# Designing a minibinder for a putative bacterial 3-methyladenine DNA glycosylase

The target, a putative 3-methyladenine DNA glycosylase: MIVKITGCYTFILISGLRMKKDSLNILPNGFYLRSNVVEVARDLLGKVLCTEIDGQLCKGKIIEVEAYSGSHDKACHANNGKRTPRTEVMYQQGGCAYVYLCYGIHHLFNVVTNKEGTADAVLIRALEPVKGQYIMAERLKSNNKKLTNGPGILAKSMGITTQLTGALLHESSVWIEEGEMVEDYQIIETTRVGVDYAEEDALLPWRFYVKNNPWVSKK

The starting binder: DDEFFGFPPHPPQELFEDMKDEYENFKEYIEENGSGASPETRKEYEEYKKRYNEVEEEMKKQQ

The two are predicted to dock like this:
């Protein structure tokens, strides 16, 4: 059952497990289906990434992202149409998670975009914590207070593992909510981190972050 | 092979520096908590340490 409450439309999904979710505005799936991955990446700034893992709710405002295009981007896992069991999820209809374990150490959380058959994705690189900071710190096993200021650390704080690959971002234990508007003048565009192997594509200005936000991983 | 991002065979320097910082933080956590760290946490640390050492060796091969 979906119930509208207040002047801002709030959809409360009433089911056994979903009755406990308090979401003001879960992003509609059409948000992810757009063909311009750079626009989707920029529009994710200010949105709120949410997880409910092991009964623990955590939320973080997205403040740094990177765009990847599968068809002609040498930095992308699906470059030149490469399709493997690991990258198969990138070719699904947008609105799902793609998580991979980088070098056996870091999980990296990606949002699959575009229509089925097109392997575009957005990497979430940093969050500003909103809820669940105690849980985040427990997961990190660290005295460091840098809960979500990097792509690996944020995945660990949020409880994100490869088990979430393919999870739908509107009806699973990982989802994204509307958040505060981030205006164009607040957005810094620059090159992506650690993609020198992509040659000339390493120069693409496809990393976006919120200006003057202390949670940004690299400035 | 899925544990390592296969292109290139080692992480970029920036990612490796993040891994090193996290490894050192986890090591410090284990040392400061001594017997207070659970057996599960100690096992997780040893697995992390093993993987970090493997990555560090790959980085050295590129120097």

The site centres on target Tyr103, Gly104, Ile105 and His106, where a loop runs into a strand. The binder's opening loop lies across Tyr103, His77 and Tyr197, while its two helices cover Ile105 and reach Lys141. The binder has 63 residues, and every target residue named here has a higher number. All structures and outcomes come from prediction, with nothing measured in a laboratory.

Each trial edits the parent sequence, meaning the best design so far.

## The Lys141 flank and the opening loop

Does tyrosine in place of Phe26 help or hurt binding? It is predicted to hurt, so the parent sequence stands. Phe26, in the first helix, rests against target Lys141. Tyrosine adds only a hydroxyl, yet the variant has no reliable pose from which to read a cause.

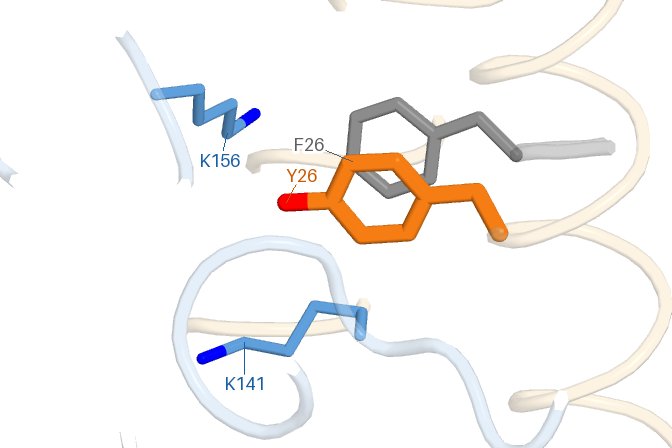
Tyrosine in place of Phe26 near target Lys141 and Lys156, with the old side chain gray, the new one orange and target residues blue. Dashes in these pictures mark polar contacts in a single prediction; the discussion ignores those that don't recur across predictions.

With threonine in place of Asp2 and phenylalanine in place of Tyr52, how does the binder compare with the parent sequence? It is predicted to bind better, and both edits carry forward. In the loop, Asp2 grazes target Arg86 and Leu101, whereas Thr2 settles against Tyr103. Position 52, in the second helix, only brushes Ile105 with either ring. Binder Glu22 also gains contact with Ile153, including a backbone hydrogen bond. Neither edit can be credited alone.

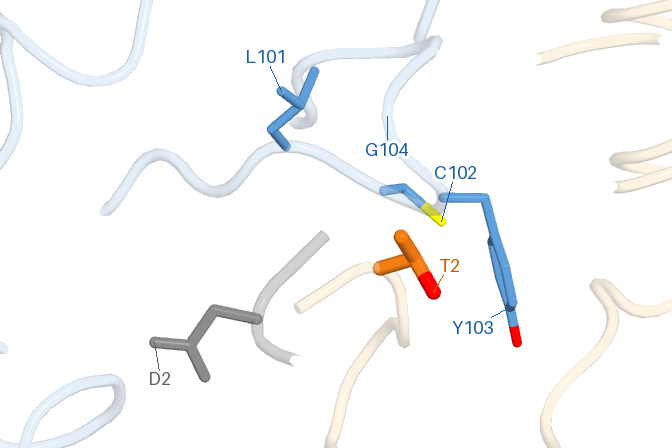
Threonine in place of Asp2 near target Leu101 and Tyr103, with the old binder laid onto the new pose.

Where does tyrosine in place of Phe26 land relative to this new parent sequence? Below it in the prediction, and the edit is dropped. Both rings lie against target Lys141. Binder Phe5 gains Tyr98 and Tyr100, but Glu22 loses its bond to Ile153. Taken together, the tyrosine trials suggest that a hydroxyl is poorly accommodated here.

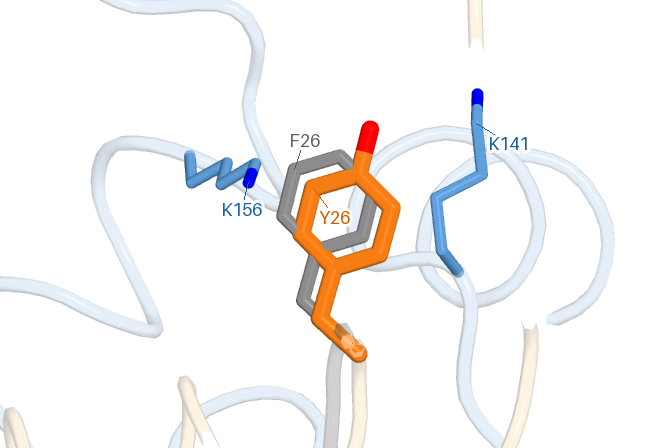
Tyrosine in place of Phe26, with target Lys141 and Lys156.

Can alanine in place of Pro11, with glutamine in place of Asn25, be regarded as beneficial? No, the pair is predicted to be detrimental and is discarded. The longer Gln25, in the first helix, hydrogen-bonds to target Ser142 and Asn144, which Asn25 only skims. However, the pose shifts: loop position 11 moves from Tyr103 to Gly194, and binder Pro8 loses its backbone bond to Tyr103. New hydrogen bonds need not mean a net gain.

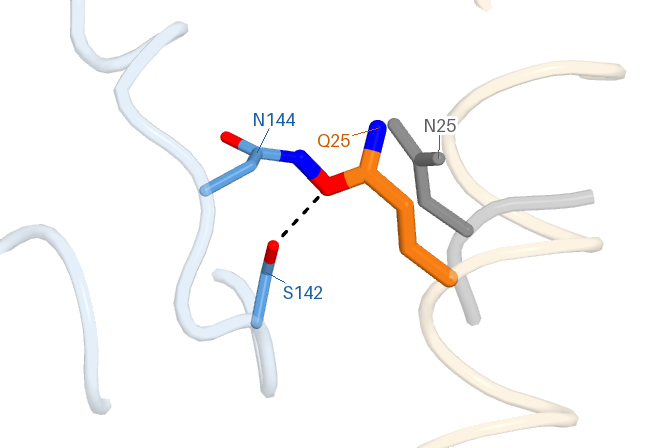
Glutamine in place of Asn25, with target Ser142 and Asn144.

## Around target Ile105 and His106

Which way does predicted affinity move with tyrosine in place of Glu22? It stays about level, and the parent sequence is retained. Glu22, in the first helix, hydrogen-bonds to target His106 and the Ile153 backbone. Tyrosine instead lies against Leu140 and bonds to its backbone. Elsewhere, binder Tyr48 gains a bond to His106 while Arg51 loses one to Gly104, so the changes may cancel.

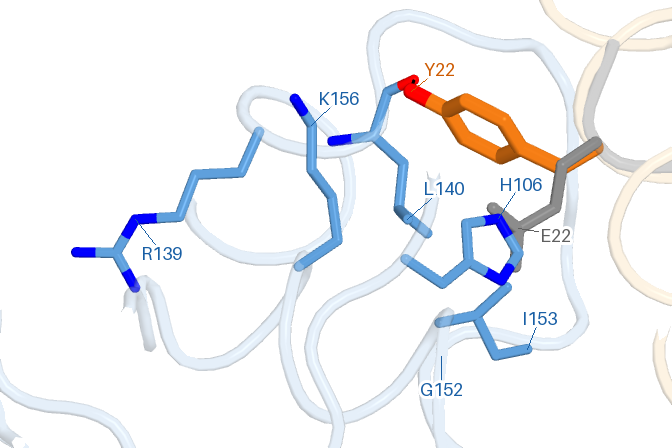
Tyrosine in place of Glu22, with target His106, Leu140 and Ile153.

Do aspartate in place of Glu3 and arginine in place of Leu15 help or hurt? They hurt predicted binding badly and are dropped. The Glu3 backbone bonds to target Arg86, while Leu15, early in the first helix, sits against Tyr103 and His106. The variant cannot be placed with confidence. Burying a charge at position 15 is plausibly costly, though that edit is not isolated.

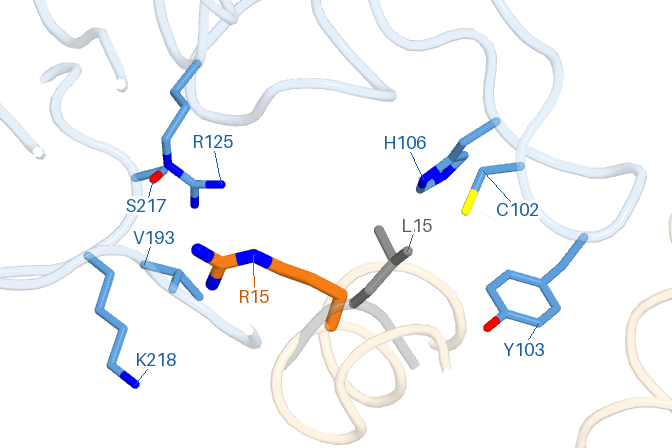
Arginine in place of Leu15 near target Tyr103, His106 and Arg125, with the variant laid onto the earlier pose.

How does the binder fare with tryptophan in place of Val55? It is expected to bind far worse, so valine stays. Val55, in the second helix, lightly touches target Tyr103 and Ile105. Tryptophan yields no dependable pose, perhaps because its large ring has too little room.

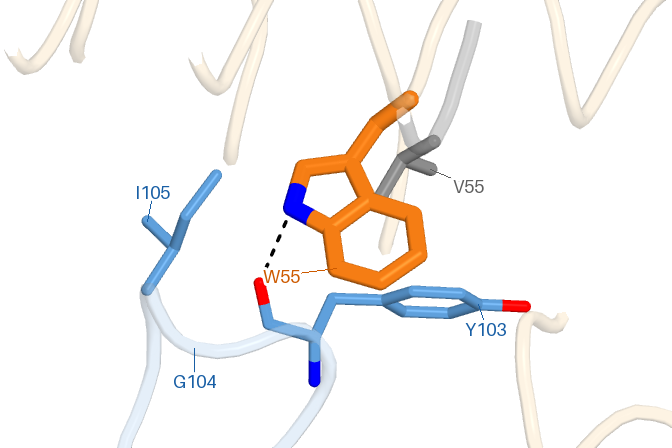
Tryptophan in place of Val55, with target Tyr103, Gly104 and Ile105.

Where does a variant with lysine in place of Pro8 and aspartate in place of Met19 land? Far below the parent sequence in predicted binding, and it is set aside. The Pro8 backbone bonds to target Tyr103, and Met19, in the first helix, covers Tyr103, Ile105 and His106. No trustworthy pose remains. A looser loop, a charge against greasy Ile105, or both could be responsible.

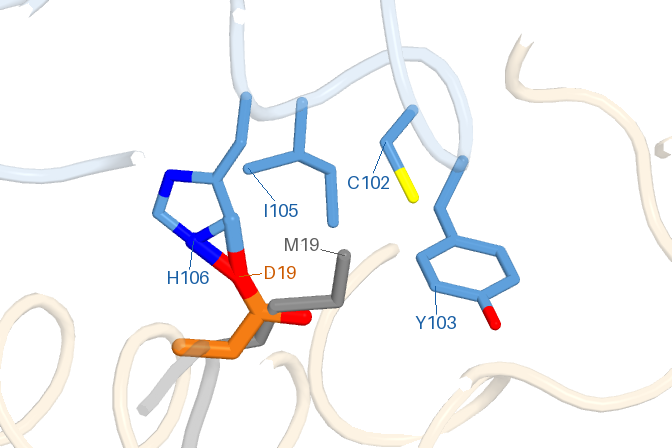
Aspartate in place of Met19, with target Tyr103, Ile105 and His106.

Are tyrosine in place of His10 and phenylalanine in place of Met19 beneficial? No, they make little predicted difference and are not kept. Loop position 10 still bonds to target Tyr103 through its backbone, which either residue can supply. Phe19 covers the same Tyr103, Ile105 and His106 as methionine, consistent with one hydrophobic side chain standing in for another.

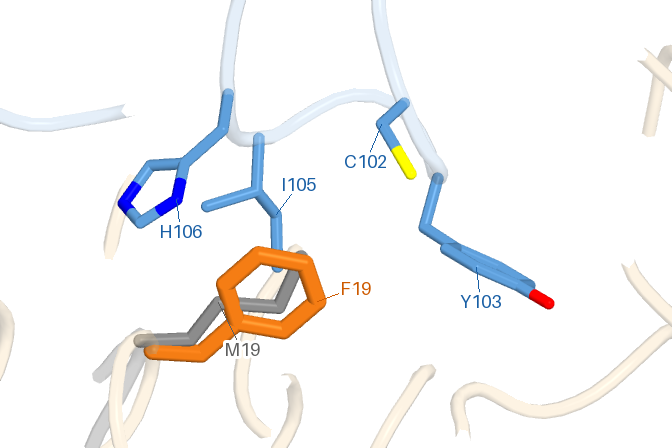
Phenylalanine in place of Met19, with target Tyr103, Ile105 and His106.

## The rim and centre of the site

In which direction does affinity go with isoleucine in place of Leu15 and lysine in place of Asn25? Downward, as modelled, so neither is kept. Leu15 touches target Tyr103 and His106, but isoleucine, which branches nearer the backbone, finds no lasting contact. Lys25 lies more fully against Asn144 than asparagine does. Lost central packing may outweigh this gain at the rim, but the edits cannot be separated.

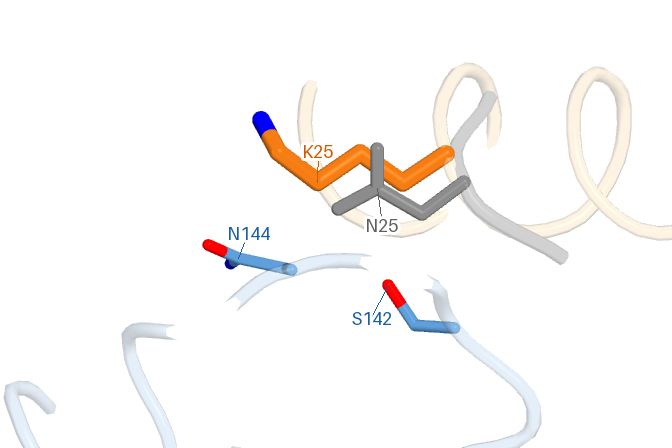
Lysine in place of Asn25, with target Ser142 and Asn144.

Does leucine in place of both Asp1 and Phe5 help or hurt? Neither, by prediction, and the parent sequence stands. Position 1 makes only glancing contacts before and after. Leu5 keeps target Cys76 and exchanges His77 for Tyr197, suggesting that this end of the loop is adaptable.

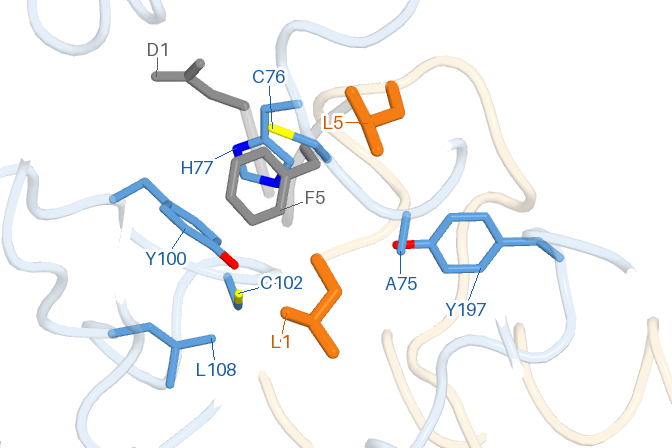
Leucine in place of Asp1 and Phe5 near target Cys76, His77 and Tyr197, with the old binder laid onto the new pose.

Following leucine in place of Phe4 and phenylalanine in place of Met19, how does the binder compare? It is predicted to bind comparably, and the pair is not adopted. Loop residue Phe4 leans on target Tyr100, whereas leucine has no steady partner. Phe19 again preserves methionine's contacts.

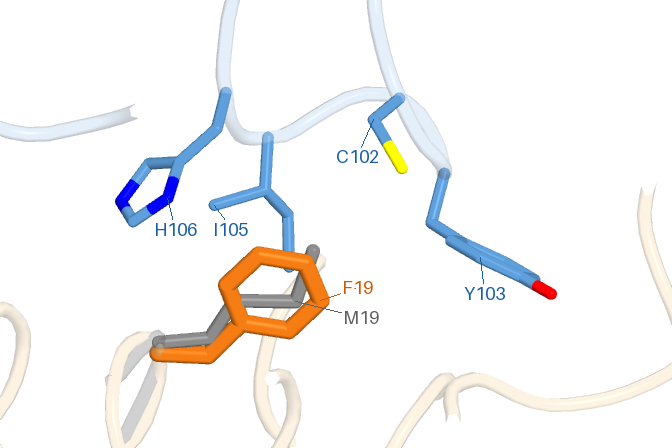
Phenylalanine in place of Met19, with target Cys102, Tyr103, Ile105 and His106.

Where do arginine in place of Glu32 and tyrosine in place of Arg51 leave the design? Far below the parent sequence in the prediction, so both are dropped. Glu32, in the first helix, hydrogen-bonds to target Asn143. Arg51, in the second, bonds to the Gly104 backbone and lies along Ile105. Either bond may matter, but the variant's pose is too uncertain to tell.

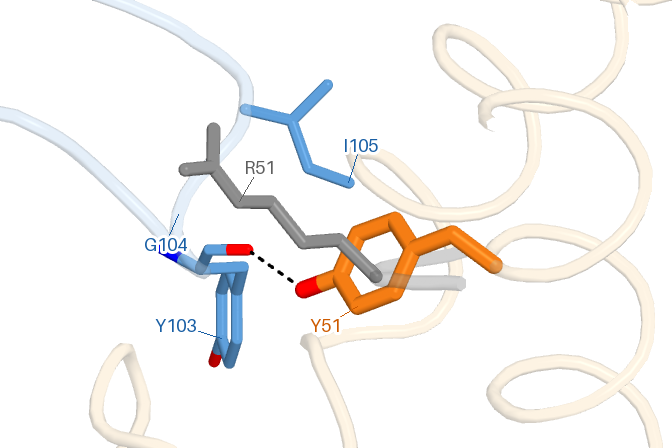
Tyrosine in place of Arg51, with target Tyr103, Gly104 and Ile105.

## The face of the first helix

Can methionine in place of Glu22 be counted as beneficial? Yes, predicted binding improves, and the edit joins the parent sequence. Methionine gives up glutamate's hydrogen bonds but keeps contact with target His106 and Ile153 and adds Leu140 and Lys156. A flexible, nonpolar chain appears to fill this partly greasy patch better than charged glutamate or rigid tyrosine.

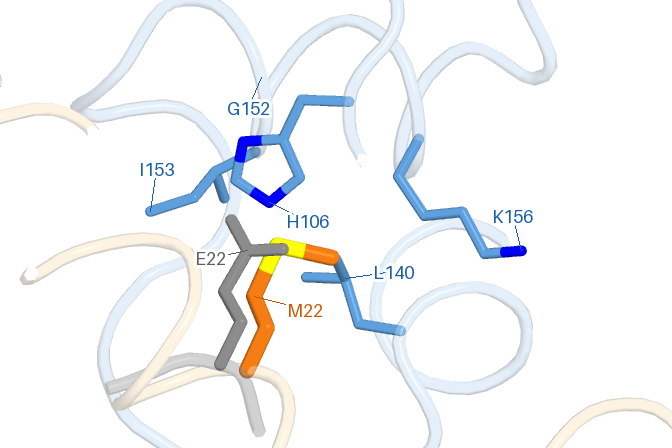
Methionine in place of Glu22, with target His106, Leu140, Ile153 and Lys156.

Which way does affinity move with phenylalanine in place of Met19 and methionine in place of Phe26? Upward, as computed, and both carry forward. Met26 keeps target Lys141, while Phe19 holds Ile105 and His106 but leaves Tyr103. The pose shifts, bringing binder Pro11 onto Ile105 and letting the Leu15 backbone bond to His106. Earlier pairs containing Phe19 make little difference, so the gain may depend on the combination or on Met22.

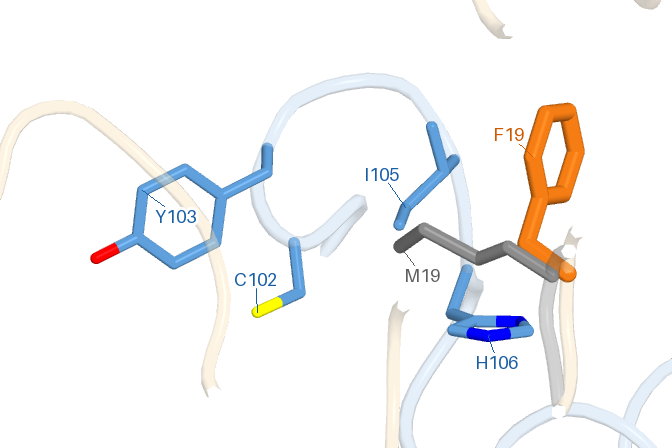
Phenylalanine in place of Met19, with target Tyr103, Ile105 and His106.

## The loop prolines and the Ser142 edge

Does methionine in place of Pro8 help or hurt? It greatly hurts predicted binding, so proline stays. Pro8 rests on target Tyr197 and bonds through its backbone to Tyr103. The Met8 backbone bonds to Tyr100 instead, the pose shifts, and binder His10 also loses its Tyr103 bond. Proline's rigidity probably keeps the loop aligned.

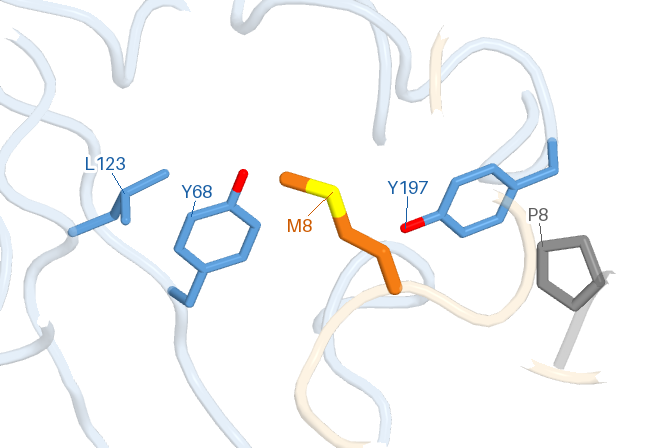
Methionine in place of Pro8 near target Tyr68, Leu123 and Tyr197, with the old binder laid onto the new pose.

With arginine in place of Pro12 and isoleucine in place of Tyr48, how does the binder compare? It is predicted to bind far worse, and neither is kept. Pro12 sits against target Gly194, whereas Arg12 makes a backbone bond to Tyr103 in a shifted pose where Pro8 and His10 lose theirs. In the second helix, position 48 goes from grazing Lys156 to resting on Ile105. Loop displacement is a plausible cause, though either edit could contribute.

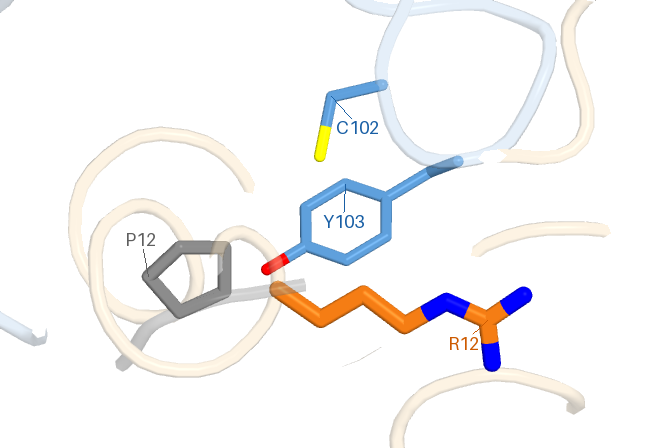
Arginine in place of Pro12 near target Cys102 and Tyr103, with the old binder laid onto the new pose.

Where does glycine in place of Asn25 land? Far below the parent sequence in predicted binding, so asparagine remains. Asn25 now lies against target Ser142, while glycine scarcely reaches Lys141. The pose shifts, and the Pro11 contact with Ile105 and the Leu15 bond to His106 disappear. Besides removing a side chain, glycine may loosen the helix.

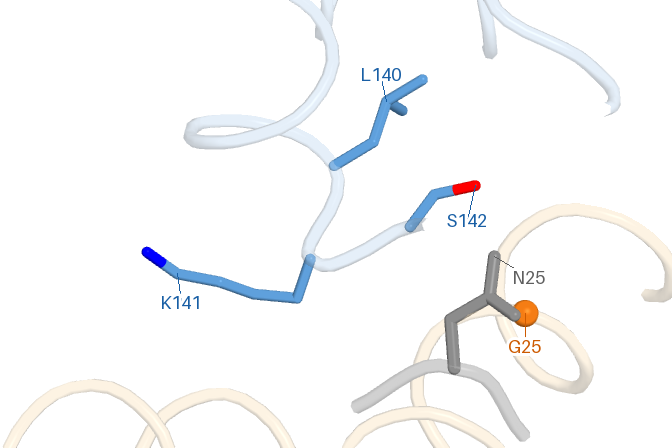
Glycine in place of Asn25, with target Leu140, Lys141 and Ser142.

## The whole interface

The best design overall: DTEFFGFPPHPPQELFEDFKDMYENMKEYIEENGSGASPETRKEYEEYKKRFNEVEEEMKKQQ

It carries Thr2, Phe19, Met22, Met26 and Phe52, has a confidently modelled interface, and is predicted to bind far better than the starting binder.

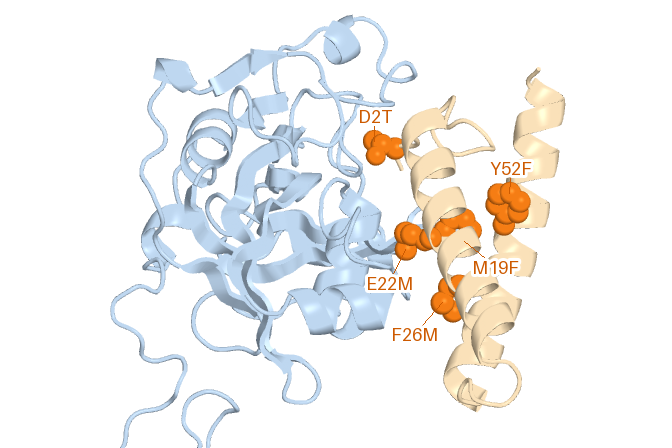
The final complex, with the target pale blue, the binder pale orange and side chains that differ from the start as orange spheres.

The predictions favor a hydrophobic face on the binder's first helix: Leu15 and Phe19 at the target's Ile105–His106 strand, flexible Met22 among Leu140, Ile153 and Lys156, and Met26 against Lys141. They also favor a proline-rich loop, with the Pro8 and His10 backbones bonded to Tyr103 and Pro12 against Gly194. Polar residues line the edges, where binder Asn25 meets Ser142, Arg51 meets Gly104, and Glu14, Asp21 and Glu44 form salt bridges with Arg125, Lys146 and Lys156, respectively.

Single edits argue against tyrosine at binder position 26, tryptophan at 55, glycine at 25 and giving up Pro8. Less directly, paired edits caution against charge at 15 or 19 and against replacing Pro11, Pro12, Leu15 or Arg51.